A binder for this site on a bacterial DUF4160 domain-containing protein faced a mixed chemical problem. Exposed aromatic rings lay among acidic and basic side chains and the start of the target's chain, so nonpolar surface had to be covered without leaving buried polar groups unpaired. The starting binder was an antibody Fv with a heavy chain (HC) and a light chain (LC), each numbered sequentially. All structures and binding effects described here, however reasonable, were computed and not measured.

Target sequence: MPTVKNISSPYRFFFYSFDCNEPMHVHVQRERMACKFWLEPIALSKNHGFTSKELNTIREIIYNNRNKIVEAWHEHCGEASRSEN

Starting Fv, the initial reference: VH: DVQLQESGPSLVKPSQTLSLTCSVTGDSITFPTWSWIRKFPGNRLEYMGYVDDDGKTAYNPSLKSRISITRDTSKNQYYLDLNSVTTEDTATYYCANGFLDYWGQGTLVTVSA VL: DIVLTQSPATLSVTPGNSVSLSCRASQSVGEDFHWYQQKSHESPRLLIKYASERASGIPSRFRGRGRGTRFRLSINSVETEDFGMYFCQQTNSDPFTFGGGTKLEIK

Co-folded model of the target and the binder:
């Protein structure tokens, strides 16, 4: 579950090992709350415990950091996902 | 508040299947992930695996063909099955949420003839 | 698997003194690294998450630091309730792994 580095926020952005079989997305956590956002386009997939206002904030952070998150996805899933098979 | 409680037999014979239930209150098990961990005699902890809301799992390779983690969202429970146990599977078994900040009390399972 | 090596195995301390516990990872885990306390007959308790962030309700005398392969847990002015086992954990790569533990005991 590697954390995406250098995102200034109270939320943790991360990936699971099995995520690489899906379209690009990111998992977001704070305390017991978690959600999943697609990256192309940026859209909510699943939510557990975040309010609508928090989800709007998270969407904004993803938008402003999209290049970092997409780069981290490719580092996690690109050639590494093929070598894990 | 989230509470987790393990239940199941405390004694299992070698070659049998160890089956445990985790009952969860105060939160839904539908998302994100839910875990099983065990502690051997001598204070060694082993992360066994987790299950997500789509039924996808990640298992410790040391357990791969022997382990199954499943869930029943209608009962708000998830389960551990460990096949073909030996005395080396004697441990205290914990269920925990995916972020490991909520743990059950633990249940000691002894594998003995 | 990523191996976490804790040292020392046992640490004897008089209450009021400060201690530091070490954990080394066999490869980089970034900051996906956590500390747990486990007292006798209790479940593990999350102390520090993501190398340096105290979990909810954890006293400020517990401090974590580190990145990559080397991590430390400091306990300033150890209290009698702090004695027990301490485990490090990485969650960067599957399978998640724990260190072998450090026993903190009264001197």
């Amino acid at each position: 579950m590697p954390t995406v580095k250098n995102i200034s926020s109270p939320y943790r952005f991360f990936f699971y090992s099995f995520d690489c079989n899906e379209p690009m997305h990111v998992h977001v956590q704070r305390e017991r709350m978690a959600c999943k956002f697609w990256l192309e386009p940026i859209a909510l997939s699943k939510n557990h415990g975040f309010t609508s206002k928090e989800l709007n904030t998270i969407r904004e952070i993803i938008y402003n950091n999209r290049n970092k998150i997409v780069e981290a996805w490719h580092e996690h899933c690109g050639e590494a996902s093929r070598s894990e098979n | 508040d989230v509470q987790l409680q393990e239940s199941g037999p405390s004694l299992v014979k070698p070659s049998q299947t160890l089956s445990l239930t985790c009952s969860v209150t105060g939160d839904s098990i539908t998302f994100p992930t839910w875990s099983w961990i065990r502690k051997f005699p001598g204070n060694r902890l082993e992360y066994m695996g987790y299950v997500d809301d789509d039924g996808k799992t990640a298992y410790n390779p040391s357990l791969k063909s022997r382990i199954s983690i499943t869930r029943d969202t209608s009962k708000n429970q998830y389960y551990l099955d460990l096949n073909s146990v030996t005395t080396e599977d004697t441990a205290t078994y914990y269920c925990a949420n995916g972020f490991l900040d909520y743990w059950g009390q633990g249940t000691l399972v002894t594998v003995s003839a | 698997d990523i191996v976490l090596t804790q040292s020392p195995a046992t640490l004897s301390v008089t209450p009021g003194n400060s201690v530091s516990l070490s954990c080394r990872a066999s490869q980089s885990v970034g900051e996906d690294f956590h500390w747990y306390q486990q007292k006798s007959h209790e479940s593990p308790r999350l102390l520090i998450k993501y190398a340096s962030e105290r979990a909810s309700g954890i006293p400020s005398r517990f401090r974590g630091r580190g990145r990559g392969t080397r991590f430390r847990l400091s306990i300033n002015s150890v209290e009698t309730e702090d004695f027990g086992m301490y485990f490090c954990q990485q969650t960067n790569s599957d399978p998640f792994t724990f260190g072998g533990g450090t026993k903190l005991e009264i001197k």

The first variant had phenylalanine in place of HC Tyr50, asparagine in place of HC Asp54 and leucine in place of LC Phe96. It was strongly disfavored by the calculation. HC residue 50 kept the target's Phe18 but lost Tyr16, the salt bridge to target Lys46 became a neutral hydrogen bond, and the smaller leucine no longer held target Met1. Any of these losses could have contributed.

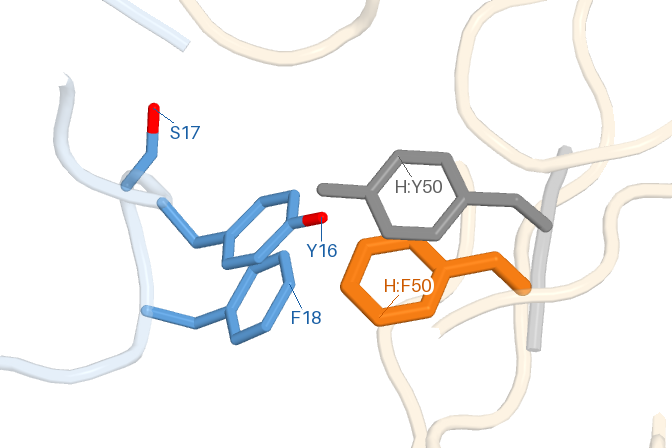
Phenylalanine in place of HC Tyr50 near target Tyr16, Ser17 and Phe18, with the old side chain gray, the new one orange and the target's residues blue. These views use one predicted model apiece and draw its polar contacts as dashes; the description keeps to bonds found in a majority of the models.

Phenylalanine in place of HC Asp27, tryptophan in place of HC Asp54 and isoleucine in place of LC Asn92 were also heavily disfavored. The original residues had made polar contacts with target His48, Lys46 and the Met1 backbone, respectively. The variant could not be placed reliably, which left the cause open.

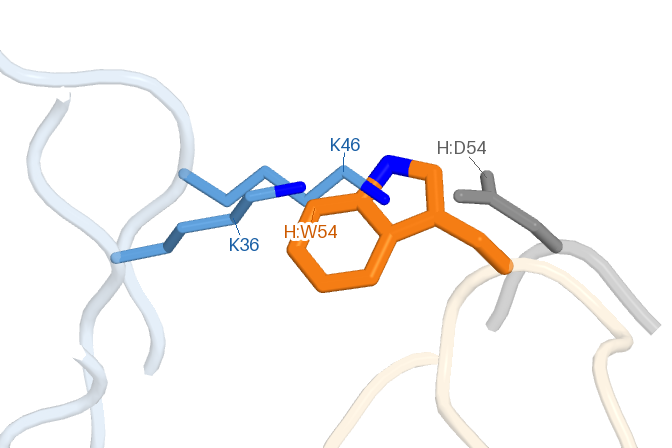
Tryptophan in place of HC Asp54, laid onto the reference pose near target Lys36 and Lys46.

The calculation strongly disfavored isoleucine in place of HC Lys56, threonine in place of HC Ala58 and serine in place of LC Asp32. Lys56 had lain against target Phe18 and paired with Glu22, Ala58 had also met Phe18, and Asp32 had hydrogen-bonded to target Thr3. No dependable pose emerged, perhaps because charged anchors were removed from both chains.

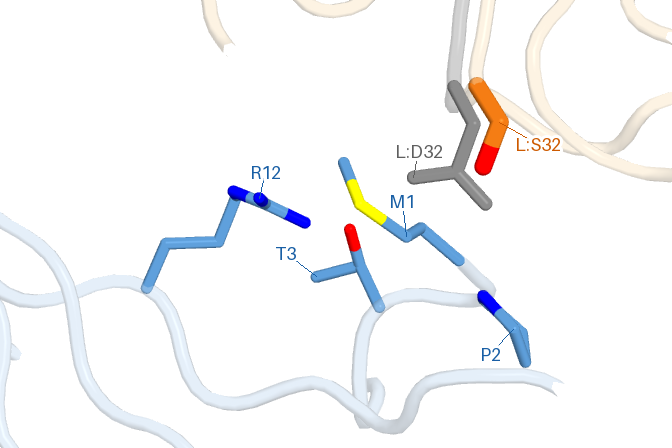
Serine in place of LC Asp32, laid onto the reference pose near target Met1, Pro2, Thr3 and Arg12.

Leucine in place of HC Phe31, threonine in place of HC Phe99 and tryptophan in place of LC Phe96 were together sharply disfavored. Phe31 had covered target Ala34, Cys35, Lys46 and His48, whereas leucine only grazed Arg32. Threonine scarcely reached target Gln29, where Phe99 had rested, although tryptophan retained Met1.

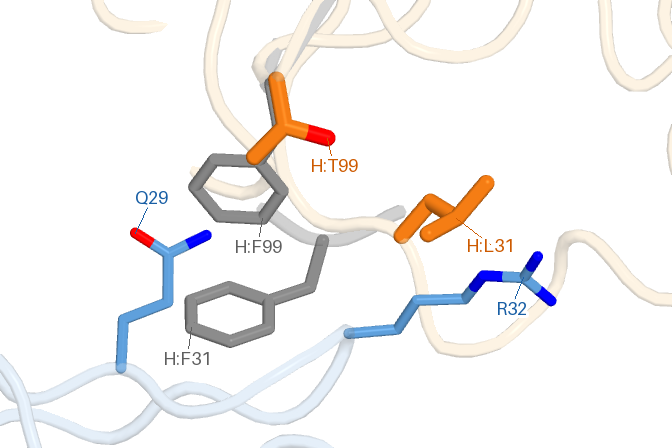
Leucine in place of HC Phe31 and threonine in place of HC Phe99 near target Gln29 and Arg32, with the old binder laid onto the new pose.

Lysine in place of HC Ser28, proline in place of HC Tyr102 and asparagine in place of LC Gly30 were favored by the calculation, and this variant became the reference. Lysine made no lasting contact, proline took over tyrosine's contact with target Arg32, and asparagine newly reached target Lys5. The unmutated HC Thr30 gained a hydrogen bond to the Arg32 backbone and contacts with His48 and Gly49, suggesting that CDR-H1 had resettled. No mutation could be credited separately.

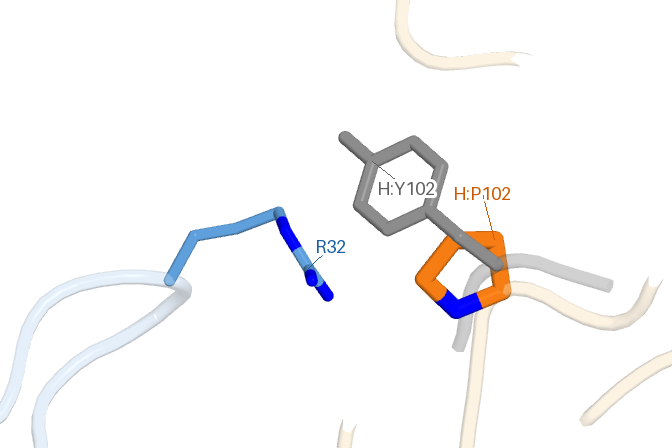
Proline in place of HC Tyr102 beside target Arg32.

Next came valine in place of HC Gly98, serine in place of LC Thr91 and arginine in place of LC Asn92, a set the calculation favored and the reference thereafter carried. Valine met target Met1 and Tyr16 where glycine had offered no side chain. Both LC positions kept their backbone hydrogen bonds to Met1, while arginine added contact with target Pro2 and a salt bridge to Glu75. Nonpolar filling and charge pairing may both have helped.

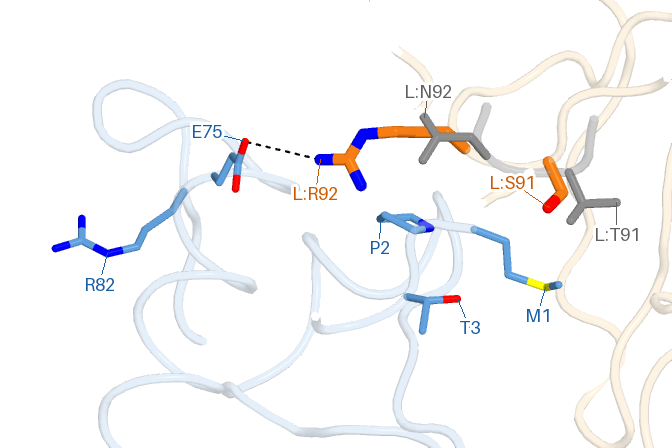
Arginine in place of LC Asn92 and serine in place of LC Thr91, with target Met1, Pro2, Thr3, Glu75 and Arg82.

Proline in place of LC Tyr50, made alone, was disfavored. The aromatic ring had lain against target Arg12, which proline hardly reached. LC Glu53 also lost its salt bridge to that arginine, and a new one from LC Asp32 evidently did not compensate.

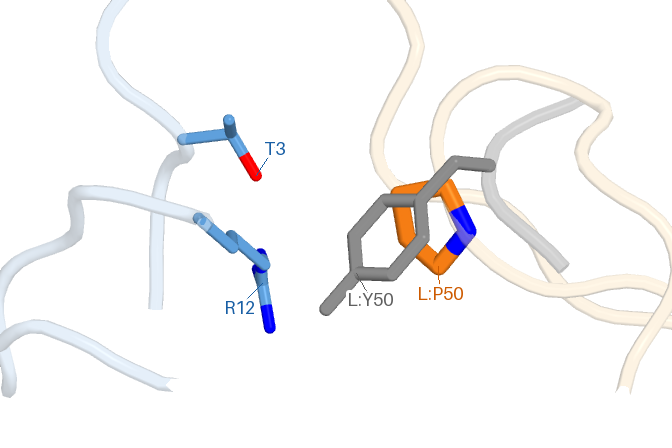
Proline in place of LC Tyr50 near target Thr3 and Arg12.

A variant with glycine in place of HC Asp53, arginine in place of LC Tyr50 and histidine in place of LC Ser91 was strongly disfavored. Glycine gave up the salt bridge to target Lys46 and the hydrogen bond to His48. Histidine gained a hydrogen bond to target Arg12, but the new arginine lay against that same residue, where like charges were probably costly.

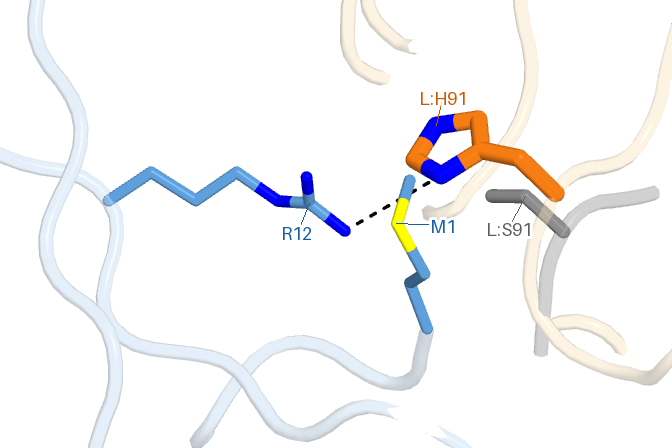
Histidine in place of LC Ser91 with target Met1 and Arg12.

Tryptophan in place of HC Phe31, serine in place of HC Pro32 and arginine in place of HC Phe99 were disfavored by a wide margin. Residue 31 moved from target Glu31 and Arg32 to His48, and serine lost proline's hold on Ala34 and His48. Arginine hydrogen-bonded to target Gln29 but abandoned Met1 and Phe14, nonpolar partners that Phe99 had by then acquired.

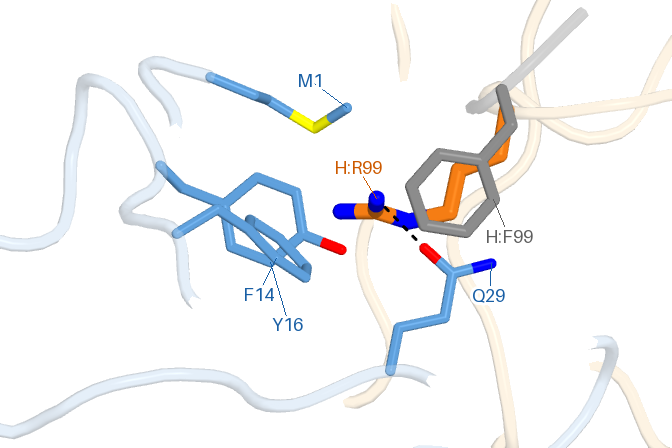
Arginine in place of HC Phe99 among target Met1, Phe14, Tyr16 and Gln29.

With leucine in place of HC Pro32, asparagine in place of LC Asp32 and threonine in place of LC Ser91, the variant was heavily disfavored. Its pose was too uncertain to show what became of the contacts with target Ala34, His48, Thr3 and Met1. Threonine had bonded to Met1 in earlier references, which made the other mutations likelier causes.

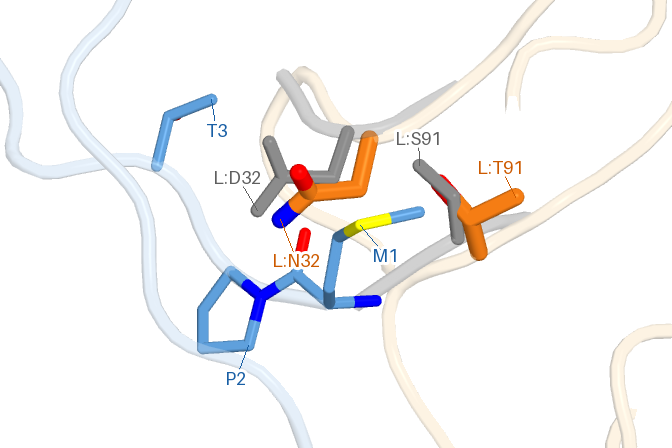
Asparagine in place of LC Asp32 and threonine in place of LC Ser91 near target Met1, Pro2 and Thr3.

Valine in place of HC Ala58 was neither favored nor disfavored, and the reference stood. Alanine had by then only brushed target Ser17 and Phe18. Valine made firmer contact with Phe18, but without evident benefit.

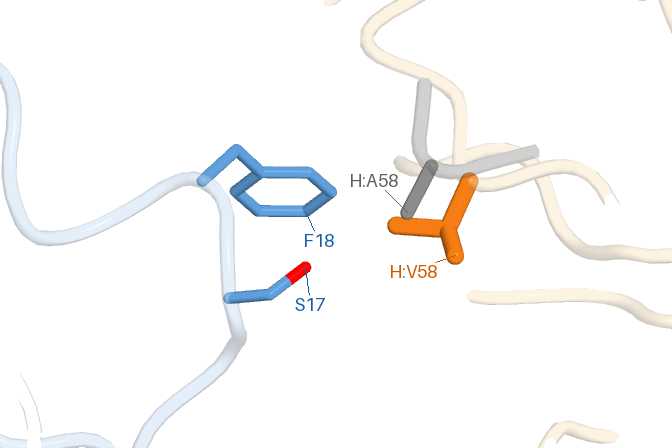
Valine in place of HC Ala58 beside target Ser17 and Phe18.

The calculation disfavored tyrosine in place of LC Glu53. The carboxylate had formed a salt bridge with target Arg12, whereas tyrosine found no stable partner. This isolated mutation suggested that the charge pair mattered.

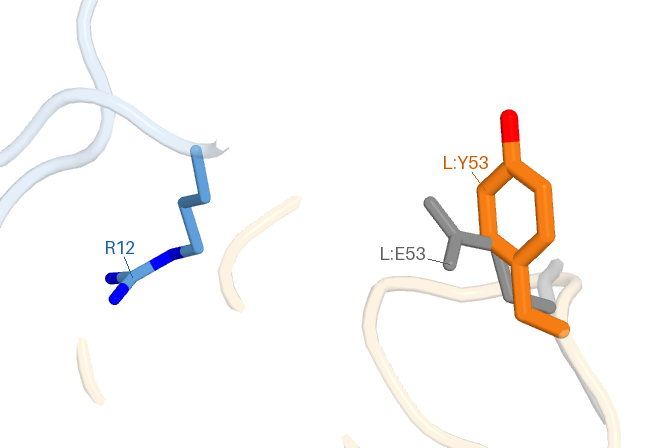
Tyrosine in place of LC Glu53 near target Arg12.

Isoleucine in place of HC Val98, serine in place of LC Asn30 and proline in place of LC Glu53 were likewise disfavored. Isoleucine kept target Met1 but lost Tyr16, and serine drew back from Lys5. The Arg12 salt bridge again disappeared, although LC Tyr50 gained a hydrogen bond to that residue.

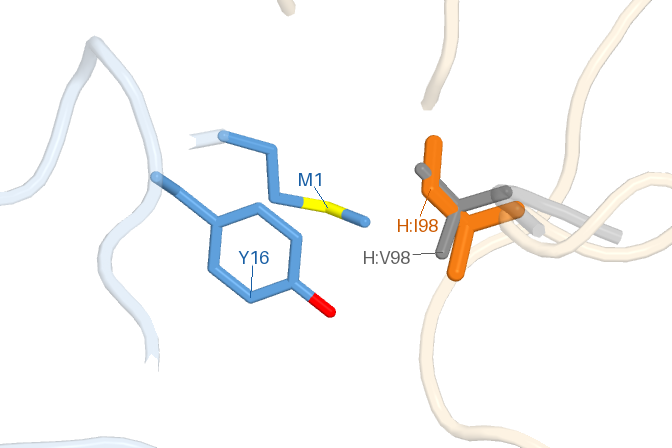
Isoleucine in place of HC Val98 with target Met1 and Tyr16.

Phenylalanine in place of HC Pro32 and of LC Tyr50, with valine in place of LC Ser91, was sharply disfavored. These positions had engaged target Ala34 and His48, Arg12, and Met1, respectively. A large ring may have crowded proline's niche, but no reliable complex was obtained to show it.

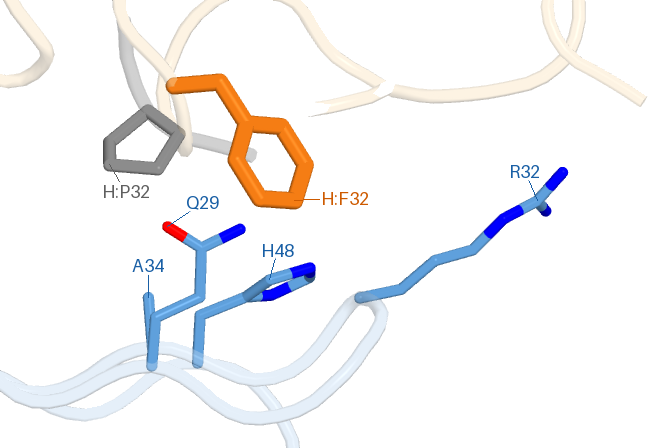
Phenylalanine in place of HC Pro32 near target Gln29, Arg32, Ala34 and His48.

Arginine in place of HC Pro32, serine in place of HC Phe99 and glutamate in place of LC Asp32 were strongly disfavored as a group. The mutations removed nonpolar partners of target Ala34 and Phe14 and lengthened the acid that had bonded to Thr3. The binding mode remained unresolved.

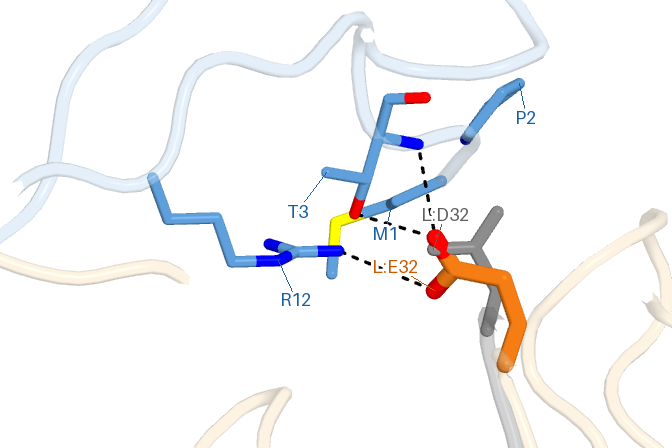
Glutamate in place of LC Asp32 near target Met1, Pro2, Thr3 and Arg12.

The calculation heavily disfavored methionine in place of HC Lys56, valine in place of HC Ala58 and proline in place of LC Asp94. No trustworthy pose was found. Because valine alone had been tolerated, suspicion fell on the removal of the lysine paired with target Glu22 or the aspartate hydrogen-bonded to Ser17.

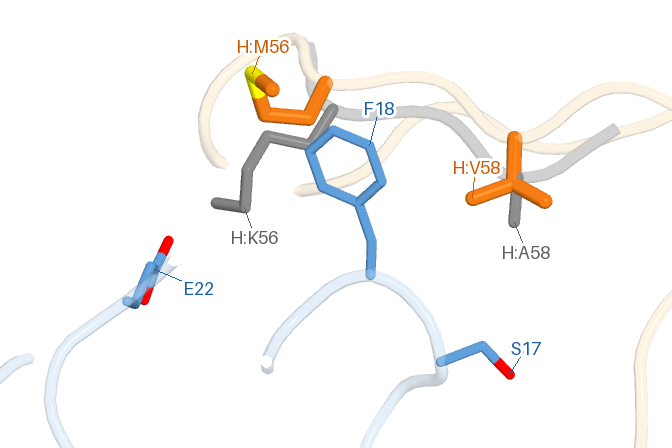
Methionine in place of HC Lys56 and valine in place of HC Ala58 near target Ser17, Phe18 and Glu22.

Leucine in place of HC Phe31, now made alone, was favored by the calculation and became the reference. Phenylalanine had rested on target Glu31 and Arg32. Leucine kept Arg32 and reached Met33, plausibly a better match for an aliphatic side chain, while HC Thr30 regained target Gly49. The same mutation had appeared in a disfavored variant, but with other mutations and on the starting Fv, where Phe31 had sat differently.

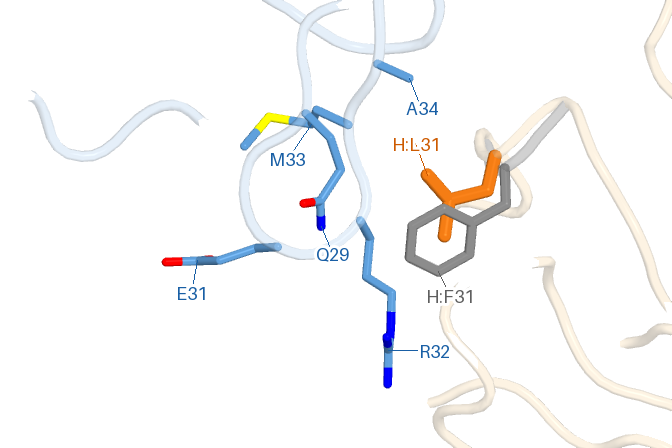
Leucine in place of HC Phe31 among target Gln29, Glu31, Arg32, Met33 and Ala34.

This was the best design overall, strongly favored over the start and with a confidently predicted interface. It carried HC Lys28, Leu31, Val98 and Pro102, and LC Asn30, Ser91 and Arg92.

Final Fv: VH: DVQLQESGPSLVKPSQTLSLTCSVTGDKITLPTWSWIRKFPGNRLEYMGYVDDDGKTAYNPSLKSRISITRDTSKNQYYLDLNSVTTEDTATYYCANVFLDPWGQGTLVTVSA VL: DIVLTQSPATLSVTPGNSVSLSCRASQSVNEDFHWYQQKSHESPRLLIKYASERASGIPSRFRGRGRGTRFRLSINSVETEDFGMYFCQQSRSDPFTFGGGTKLEIK

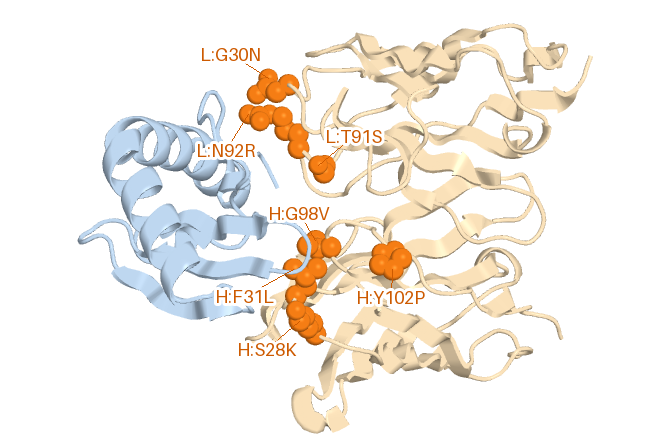
The final complex, with the target pale blue, the binder pale orange and side chains that differ from the start as orange spheres.

The predictions favored nonpolar cover for target Met1, Phe14 and Tyr16, supplied by HC Val98 and Phe99 and LC Phe96, with HC Tyr50 spanning Tyr16 and Phe18. Target Arg32 to Ala34 and His48 were suited by threonine, leucine and proline at HC 30 to 32. LC 91 and 92 held Met1 through their backbones, and the salt bridge from Arg92 to target Glu75 did not persist in the final model.

Around this core, the predictions favored complementary polar groups: HC Asp53 and Asp54 for target Lys46, HC Lys56 for Glu22, LC Asp32 for Thr3 and LC Asp94 for Ser17. The clearest single-mutation evidence concerned HC Leu31 and the partners of target Arg12, the aromatic LC Tyr50 and acidic LC Glu53. The changes to avoid were removal of those partners and, on the weaker evidence of combined mutations, loss of the other charged anchors, replacement of HC Pro32 or a polar residue at HC 99.